# Antibody Fv design against a DNA-binding protein from Mycobacteriales

Target sequence: MDIRQDLLAAGPTVPLWPTAGNAVGASRSTTYALAQRGEFPAKVLRLGSSYRVVTADLLALLRIENTAA

Starting Fv, with the heavy and light chains each numbered sequentially: VH: EVQLQQSGAELVRAGSSVKMSCKASGYEFTVYPMNWVKQRPGQGLEWIGYIVPALGIIKYNEKFKGKTTLTVDKSSSTAYMQLRSLTSEDSAVYFCARDEYRFGSYKFAYWGQGTTLTVSS VL: DIQMTQTTSSLSASLGDRVTISCRASQDISKKLNWYQQKPDGTVSLLIYYASNLQSGVPSRFSGSGSGTDYSLTISNLEQEDIATYFCQQTYRLPATFGGGTKLEIK

Structure prediction before any mutation:
């Protein structure tokens, strides 16, 4: 499983769990706790009963294919 | 409370290597990249590189490739920087700084206290 | 590499003054510029990010402005604790680069 390739191929958002949580190396419980506290390091969207994370923010955070300083 | 605690001052001989540490607490260590910055006495700041603990992504400033190795130990929430083949030019204070991304831009929001390295001949 | 220039290396001012510190980039950096404070004991902290956003916990007397290649940090109502060296940093393109610093002293 290549997290980098999965994120590069993803649409504009990914699920908070398992996708965004695994990408940042957090457990399921830690991932949801961070999102619920507004502390997840990439932008989180609440869509109905689920959390989504903006893919572009996650790529930037993780420095995937990144030329910015 | 986010804290980055760096290892103590080092006095080492020219030609040797040194490995310094940056222990993180108060946040999920794997979630944020860690940067390293050099400051020579009376000089400005130079960016050395960063490491992304979650994915093992490392980027070096070309000036420091071959001089520097960045690693992490996820189990102890500690980032390491090794400098090899030390010369007097390596005498400096070295900082770790936690990366953050917000509003399309990066910032070093939290800094360690610095580790002073003195290289003797 | 993008060169960051702070032409004023040292600056003296009185308590209560308004002080402006300048930073120039060698190319347009699209407001991707941060300001850091280094206290005399060596402690570094972030003041401003993305040219004008105040970092949490930083007093409102600090402000940033600029665009393109020209940026500035303003400290209003100068206080004793503001004695420090101030560095700009561009975040537009690797490698990250810093200005040479501006040392602020109180008369």
């Amino acid at each position: 499983m290549d997290i980098r390739q999965d994120l590069l191929a993803a649409g504009p958002t990914v699920p908070l769990w398992p996708t965004a949580g695994n990408a940042v190396g957090a457990s399921r419980s830690t991932t949801y706790a961070l999102a619920q506290r507004g502390e997840f390091p990439a932008k989180v969207l609440r869509l109905g009963s689920s959390y989504r994370v903006v893919t572009a923010d996650l790529l930037a955070l993780l420095r995937i294919e990144n030329t910015a300083a | 409370e986010v804290q980055l605690q760096q290892s103590g001052a080092e006095l080492v001989r020219a030609g040797s290597s040194v490995k310094m540490s940056c222990k993180a607490s108060g946040y999920e260590f794997t979630v944020y990249p860690m940067n390293w910055v050099k400051q020579r006495p009376g000089q400005g700041l130079e960016w050395i590189g960063y490491i992304v603990p979650a994915l093992g992504i490392i980027k070096y400033n070309e000036k420091f490739k071959g001089k520097t190795t960045l690693t992490v130990d996820k189990s102890s929430s500690t980032a390491y920087m090794q400098l090899r083949s030390l010369t007097s030019e390596d005498s400096a204070v070295y900082f770790c700084a936690r990366d953050e991304y917000r509003f399309g831009s990066y910032k070093f929001a939290y800094w360690g206290q610095g580790t002073t390295l003195t290289v003797s001949s | 590499d993008i060169q960051m220039t702070q032409t004023t290396s040292s600056l003296s001012a009185s308590l209560g003054d308004r002080v402006t510190i300048s930073c120039r980039a060698s190319q347009d950096i699209s407001k991707k510029l941060n300001w850091y404070q280094q206290k005399p004991d060596g402690t570094v902290s972030l003041l401003i990010y993305y040219a004008s956003n105040l970092q949490s916990g930083v007093p409102s007397r600090f402000s940033g402005s600029g665009s393109g290649t020209d940026y500035s940090l303003t400290i209003s109502n100068l206080e004793q604790e503001d004695i420090a060296t101030y560095f700009c940093q561009q975040t537009y393109r690797l490698p990250a680069t810093f200005g040479g610093g501006t040392k602020l002293e109180i008369k």

All structures and outcomes here come from modeling rather than measurement, so every statement about binding is a prediction.

## Trial 1: heavy T30V

Heavy Thr30, in CDR-H1, hydrogen bonds to the backbone of target Val24 and Gly25. With valine in its place, the design scores far below the parent sequence, and no reliable binding pose emerges. Valine has nearly the shape of threonine but lacks its hydroxyl, so the likely loss is a polar anchor where a target helix runs into a loop.

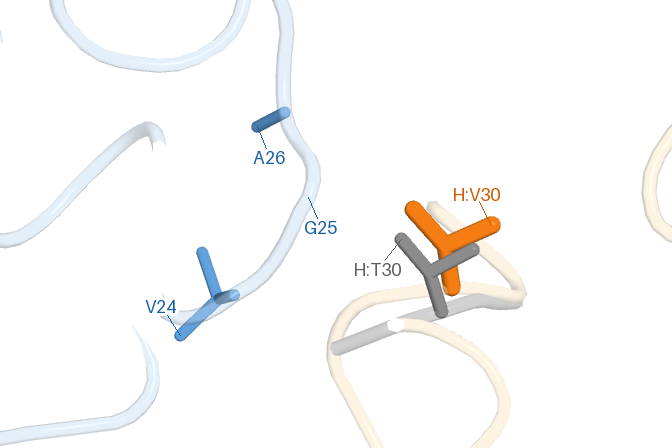
Heavy T30V beside target Val24, Gly25 and Ala26, with the old side chain gray, the new one orange and the target's residues blue. Dashes in these pictures mark polar contacts in a single prediction; the text follows the consensus of the predictions, so the two can differ.

## Trial 2: heavy V52E

Heavy Val52, in CDR-H2, rests against target Leu62 and Arg63. Glutamate here scores far below the parent sequence and leaves the model unsure how the proteins fit together. The nearby arginine might seem to invite an acid, but burying a charge against Leu62 probably costs more than any pairing could repay.

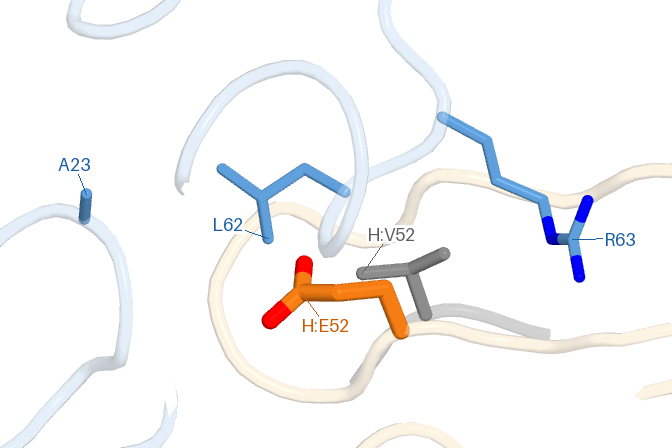
Heavy V52E with target Ala23, Leu62 and Arg63.

## Trial 3: heavy A54S + heavy I57D

In CDR-H2, heavy Ala54 touches target Val24, and heavy Ile57 lies against target Arg4. The pair of changes scores above the parent sequence, and both are carried forward.

Heavy Ser54 keeps the Val24 contact and adds a hydrogen bond to the backbone of target Ala23, while heavy Asp57 forms a salt bridge with Arg4. Heavy Leu55 loses target Ile3, and heavy Tyr106 loses target Asn66 and Ala68. The new polar interactions plausibly outweigh those losses, though this trial cannot apportion the credit.

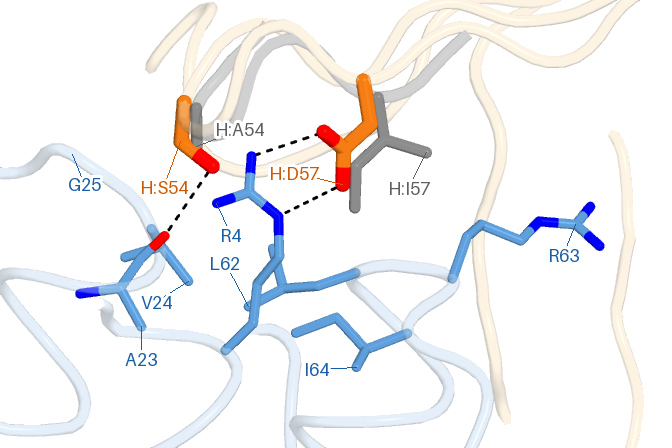
Heavy A54S + heavy I57D with target Arg4, Ala23, Val24 and Leu62.

## Trial 4: heavy F103G

Heavy Phe103 sits in CDR-H3 and makes no lasting contact with the target. Removing its side chain gives a design that scores above the parent sequence and takes its place.

The glycine also stays clear of the target, but heavy Tyr106 now hydrogen bonds to target Asn66 and touches Ala68 and Ala69. The benefit is presumably indirect, perhaps because a more pliable loop seats the tyrosine better.

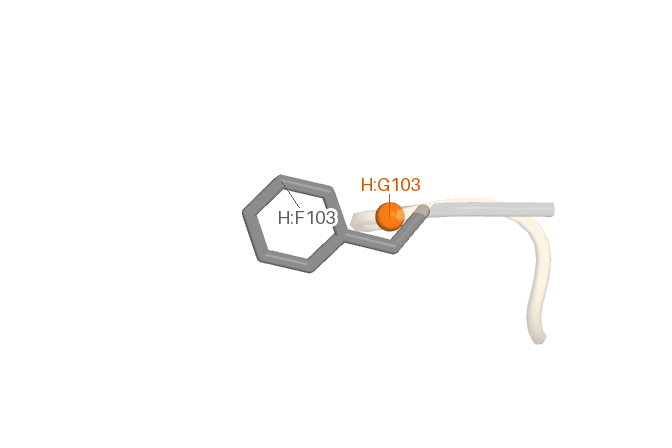
Heavy F103G, with no target residue near enough to be drawn.

## Trial 5: heavy S54A

This change returns alanine to heavy position 54, where serine bonds to the backbone of target Ala23 and touches Val24. The reversion scores below the parent sequence, so serine stays. Alanine keeps the Val24 contact but loses the hydrogen bond, which suggests that the hydroxyl makes a contribution of its own.

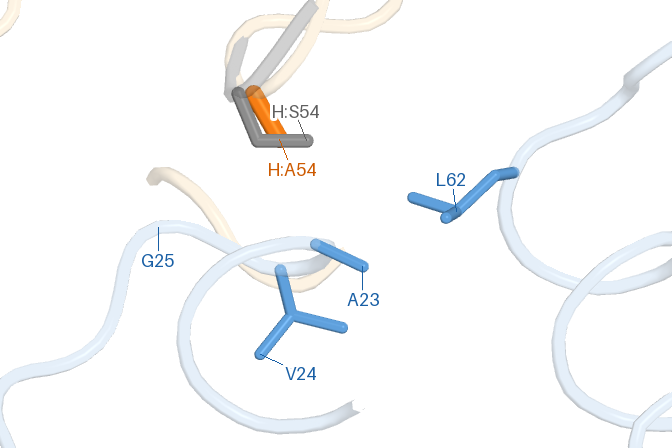
Heavy S54A with target Ala23, Val24, Gly25 and Leu62.

## Trial 6: heavy Y50Q + heavy V52Y

Heavy Tyr50 lies against target Arg63, and its CDR-H2 neighbor Val52 meets both Leu62 and Arg63. Together, the changes score far below the parent sequence.

Heavy Gln50 only grazes Arg63, heavy Tyr52 contacts target Leu61 and Leu62, and the binder shifts on the target. CDR-H1 picks up target Leu34 and Glu39, but heavy Thr30 loses its hydrogen bonds to Val24 and Gly25. Losing one ring and crowding in another may together push the binder off that anchor.

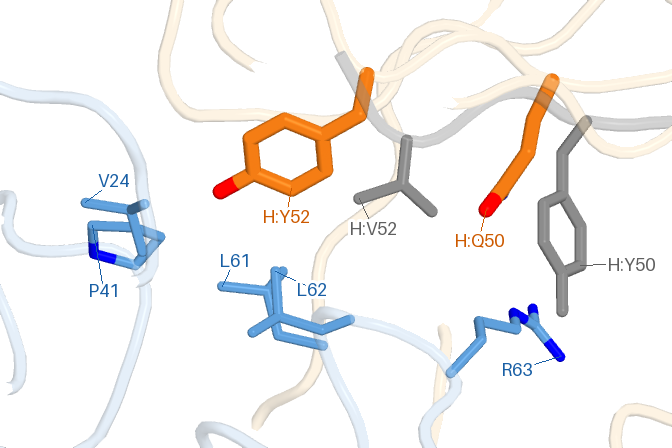
Heavy Y50Q + heavy V52Y with target Leu61, Leu62 and Arg63.

## Trial 7: heavy Y106F + light T91N

Heavy Tyr106 hydrogen bonds to target Asn66 and the backbone of Ala60, and touches Ala60, Arg63, Ala68 and Ala69. Light Thr91, in CDR-L3, rests against target Ala69 and shares a main-chain hydrogen bond with it. This variant scores far below the parent sequence.

Heavy Phe106 still touches Ala60 and Arg63 but makes neither hydrogen bond. Light Asn91 has no stable contact, and light Leu94 lets go of target Thr67 and Ala68. The hold on the target's C-terminal tail seems to unravel, and either change could be responsible.

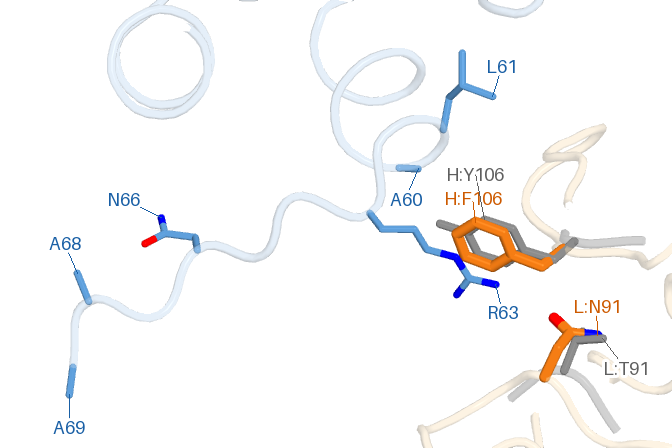
Heavy Y106F + light T91N with target Ala60, Arg63, Asn66, Ala68 and Ala69.

## Trial 8: heavy V31W + heavy P33V

In CDR-H1, heavy Val31 touches target Val24 and Pro41, while heavy Pro33 just brushes Leu61 and Arg63. The result scores far below the parent sequence.

Heavy Trp31 spreads over a wider patch, including target Ala26, Leu34 and Phe40, and heavy Val33 meets Leu62 and Arg63. However, heavy Thr30 loses its bond to target Gly25, and heavy Val52 loses Arg63. The bulky indole, the missing proline or both may distort the loop at a cost that the extra contact cannot cover.

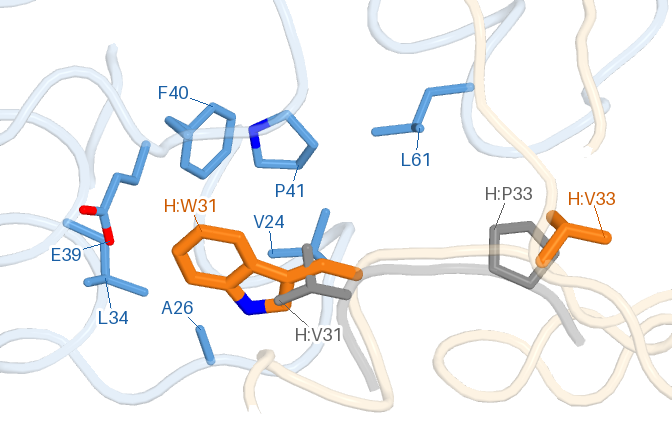
Heavy V31W + heavy P33V with target Val24, Leu34, Phe40, Pro41 and Leu61.

## Trial 9: heavy L55F + light L94A

Heavy Leu55 lies among target Arg4, Leu62 and Ile64 and makes a backbone hydrogen bond to Arg4. Light Leu94 covers target Thr67, Ala68 and Ala69, with a main-chain bond to Thr67. With both replaced, the design scores far below the parent sequence.

Heavy Phe55 keeps Leu62 and Ile64 but trades Arg4 for Ile3. Light Ala94 retains only the main-chain bond, and target Ala69 gains light Ala96 while losing heavy Tyr106. A poorer fit for the rigid ring and thinner coverage of the tail are both plausible causes.

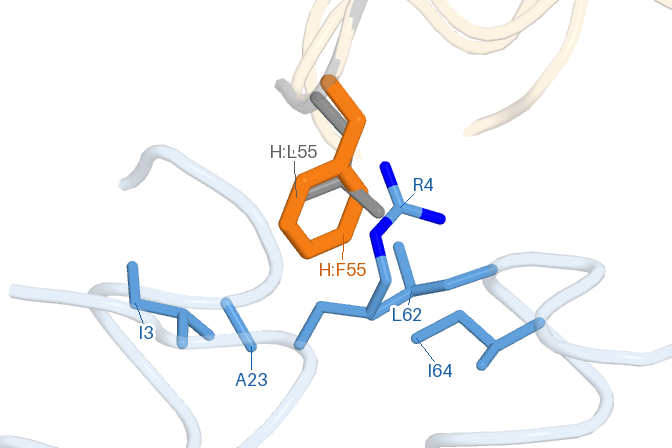
Heavy L55F with target Ile3, Arg4, Leu62 and Ile64.

## Trial 10: heavy P33L + heavy L55R

Heavy Pro33 lightly contacts target Leu61 and Arg63, and heavy Leu55 nestles among Arg4, Leu62 and Ile64. Here the design scores far below the parent sequence.

Heavy Leu33 reaches Arg63, but heavy Arg55 merely skims target Asp2, Ile3 and Arg4. Heavy Val52 loses Leu62 and Arg63, and heavy Tyr106 loses Asn66, although heavy Tyr101 gains Leu61. Arginine probably suits a greasy site beside another positive charge poorly, but replacing the proline may also contribute.

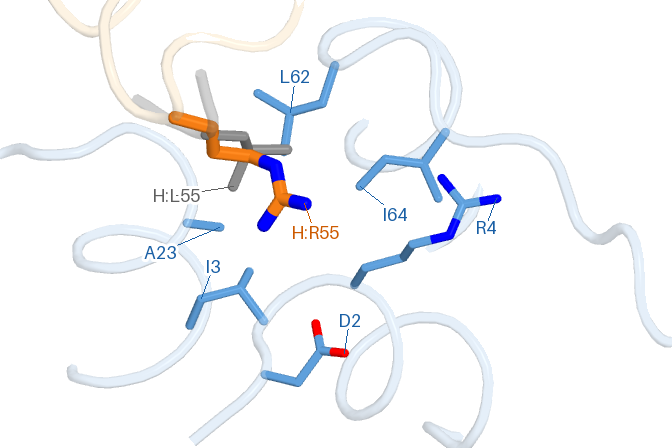
Heavy L55R with target Asp2, Ile3, Arg4, Leu62 and Ile64.

## Trial 11: heavy V52A

This change trims heavy Val52, which contacts target Leu62 and Arg63. Alanine scores far below the parent sequence.

It hardly reaches Leu62. Heavy Tyr32 gains target Leu61, but heavy Leu55 loses its bond to Arg4, and heavy Tyr106 loses Asn66 and Ala68. Taken with the glutamate and tyrosine variants, this suggests a snug nonpolar site that valine fills well.

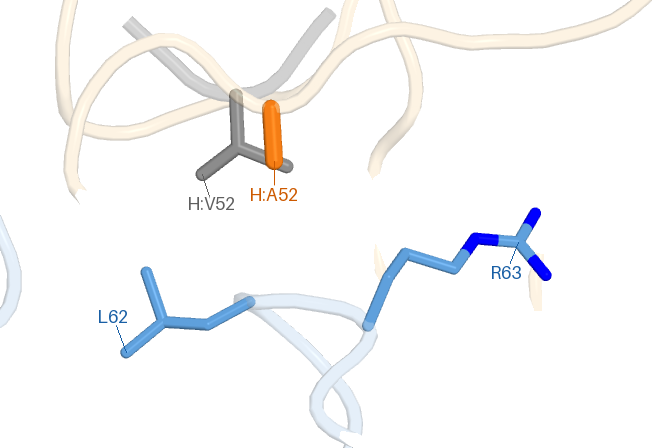
Heavy V52A with target Leu62 and Arg63.

## Trial 12: heavy D57I

Heavy Asp57, the salt-bridge partner of target Arg4, goes back to isoleucine. The design scores below the parent sequence, and aspartate is retained. Isoleucine still touches Arg4 but cannot complement its charge. It therefore appears that the aspartate, like heavy Ser54, helps in its own right.

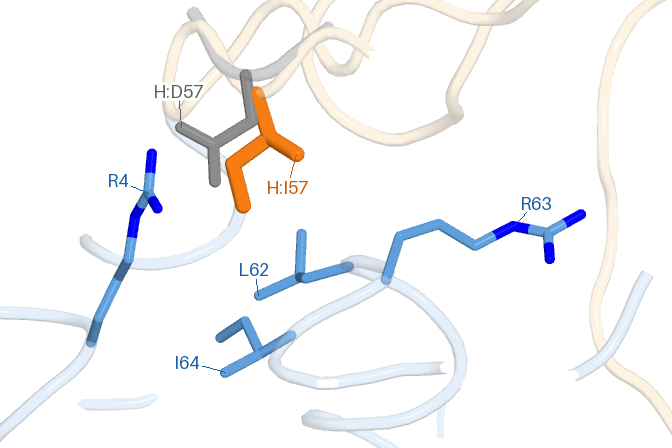
Heavy D57I with target Arg4, Leu62, Arg63 and Ile64.

## Trial 13: heavy V31I + heavy A109G + light K31S

Heavy Val31 touches target Val24 and Pro41. Neither heavy Ala109 in CDR-H3 nor light Lys31 in CDR-L1 contacts the target consistently. The combination scores above the parent sequence, and all three changes are kept.

Heavy Ile31 extends to target Leu34 while holding Val24 and Pro41, and the other two positions remain out of contact. Heavy Tyr32 and Pro33 settle against target Leu61, while heavy Val52 loses Arg63 and heavy Tyr106 loses Asn66 and Ala68. Better filling of the hydrophobic patch is an attractive explanation, but indirect effects of the other changes cannot be excluded.

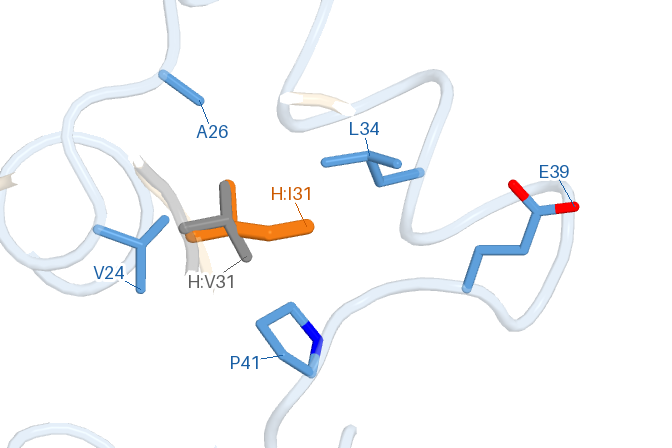
Heavy V31I with target Val24, Leu34 and Pro41.

## Trial 14: heavy P33L + heavy Y106W

Heavy Pro33 now rests against target Leu61. Heavy Tyr106 touches target Ala60 and Arg63 and bonds to the Ala60 backbone. Enlarging both gives a design that scores far below the parent sequence, with no dependable pose. Tryptophan may be unable to reproduce the tyrosine's hydrogen bond, and leucine may disturb CDR-H1, but the two effects cannot be separated.

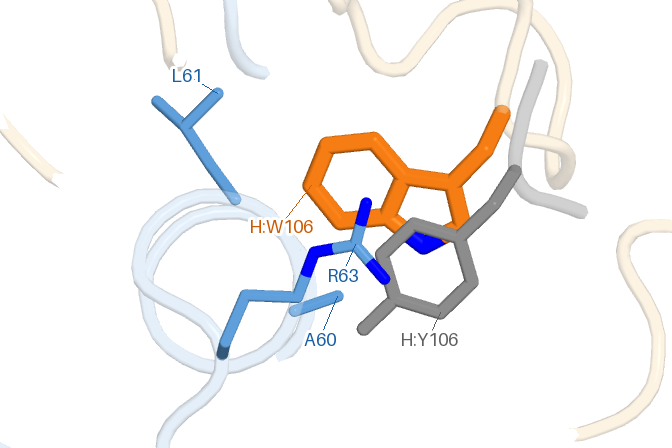
Heavy Y106W with target Ala60, Leu61 and Arg63.

## Trial 15: light L94D

In the current parent sequence's model, light Leu94 makes only glancing contact with target Arg63. Aspartate scores about level with the parent sequence and is not adopted.

Light Asp94 forms a salt bridge with Arg63, and heavy Val52 regains contact with that arginine. The bridge may do no more than repay the cost of stripping water from the charges, particularly as Arg63 pairs with heavy Asp99 from the start.

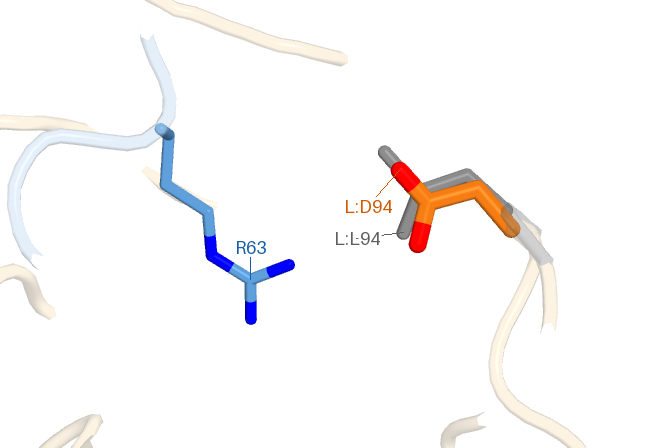
Light L94D with target Arg63.

## Trial 16: heavy S54L + heavy Y101F

Heavy Ser54 bonds to the backbone of target Ala23 and touches Val24. Heavy Tyr101, in CDR-H3, lies against target Asp57 and Ala60. Replacing both yields a design that scores far below the parent sequence.

Heavy Phe101 keeps the same partners, and heavy Val52 regains target Arg63. Heavy Leu54 touches target Ile3 and Val24 but lacks the Ala23 bond, while heavy Thr30 loses target Gly25 and heavy Glu28 loses target Thr30. These losses make the bulkier leucine the likelier cause, without clearing the phenylalanine.

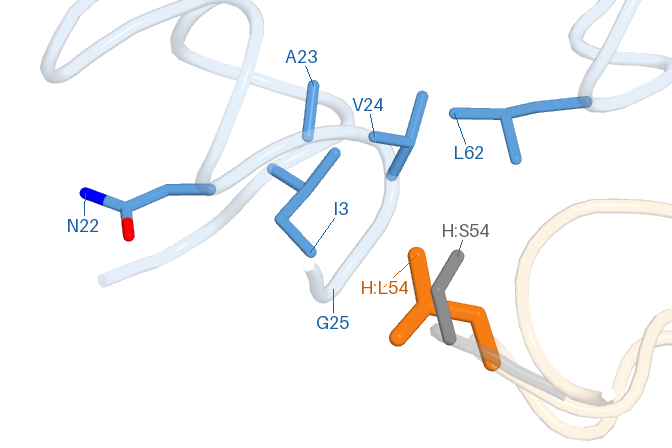
Heavy S54L with target Ile3, Ala23, Val24 and Gly25.

## Trial 17: heavy P53I

Heavy Pro53 lies between Val52 and Ser54 in CDR-H2 and has no persistent target contact. Isoleucine scores above the parent sequence and is carried forward.

It makes no steady contact either. Heavy Val52 recovers target Arg63, and heavy Tyr32 loses Leu61. The contacts do not explain the gain, which may come from a subtle change in loop shape.

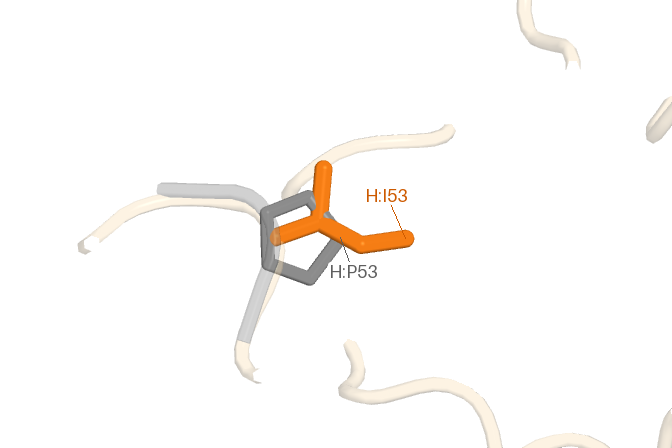
Heavy P53I, with no target residue within drawing range.

## Trial 18: heavy Y50F + heavy L55G + heavy Y106D

Heavy Tyr50 touches target Arg63, and heavy Leu55 engages Arg4, Leu62 and Ile64. Heavy Tyr106 once more spans target Ala60, Arg63, Ala68 and Ala69, with hydrogen bonds to Ala60 and Asn66. The triple change scores far below the parent sequence, and the model cannot place the binder with any certainty. Stripping out both the leucine side chain and the Tyr106 ring probably removes too much packing, and the effect of heavy Y50F alone is unknown.

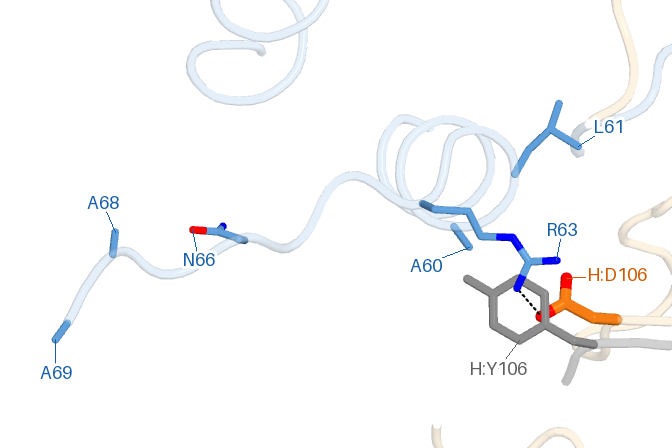
Heavy Y106D with target Ala60, Arg63, Asn66, Ala68 and Ala69.

## The best design

The best design comes from trial 17 and carries heavy V31I + P53I + A54S + I57D + F103G + A109G, together with light K31S. It scores far above the starting design, and its interface is predicted with confidence.

Final Fv: VH: EVQLQQSGAELVRAGSSVKMSCKASGYEFTIYPMNWVKQRPGQGLEWIGYIVISLGDIKYNEKFKGKTTLTVDKSSSTAYMQLRSLTSEDSAVYFCARDEYRGGSYKFGYWGQGTTLTVSS VL: DIQMTQTTSSLSASLGDRVTISCRASQDISSKLNWYQQKPDGTVSLLIYYASNLQSGVPSRFSGSGSGTDYSLTISNLEQEDIATYFCQQTYRLPATFGGGTKLEIK

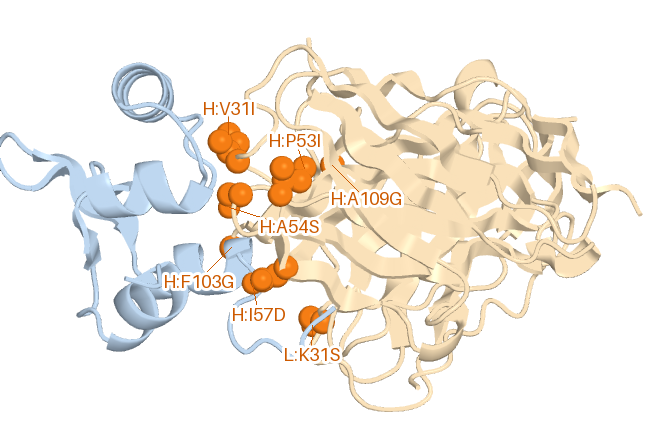
The whole final complex, with the target pale blue, the binder pale orange and side chains that differ from the start as orange spheres.

## What this target wants from a binder

The predictions favor small hydroxyl side chains facing the target backbone from Ala23 to Gly25, supplied by heavy Thr30 and Ser54, and an acid at heavy position 57 opposite target Arg4. Nonpolar replacements at these positions score lower.

On the hydrophobic surfaces they favor aliphatic residues of moderate size: heavy Ile31 against target Val24, Leu34 and Pro41, heavy Val52 against Leu62, and heavy Leu55 beside Leu62 and Ile64. Heavy position 52 tolerates neither glutamate nor alanine. Large aromatics at all three positions, and replacements of heavy Pro33, also fare badly, though only in combination with other changes.

Target Arg63 is held by heavy Tyr50, Asp99 and Tyr106, and a further acid brings no predicted gain. Heavy Tyr106 also hydrogen bonds to target Ala60 and Asn66, and every design lacking it scores far lower, again alongside other changes. Light Thr91 and Leu94 hold the target's tail, although those contacts vary between models.

Away from direct contact, the predictions favor heavy Gly103 and Ile53, which probably act through loop shape. The main thing to avoid is adding bulk or contact area at the expense of the hydrogen bonds to the target's backbone.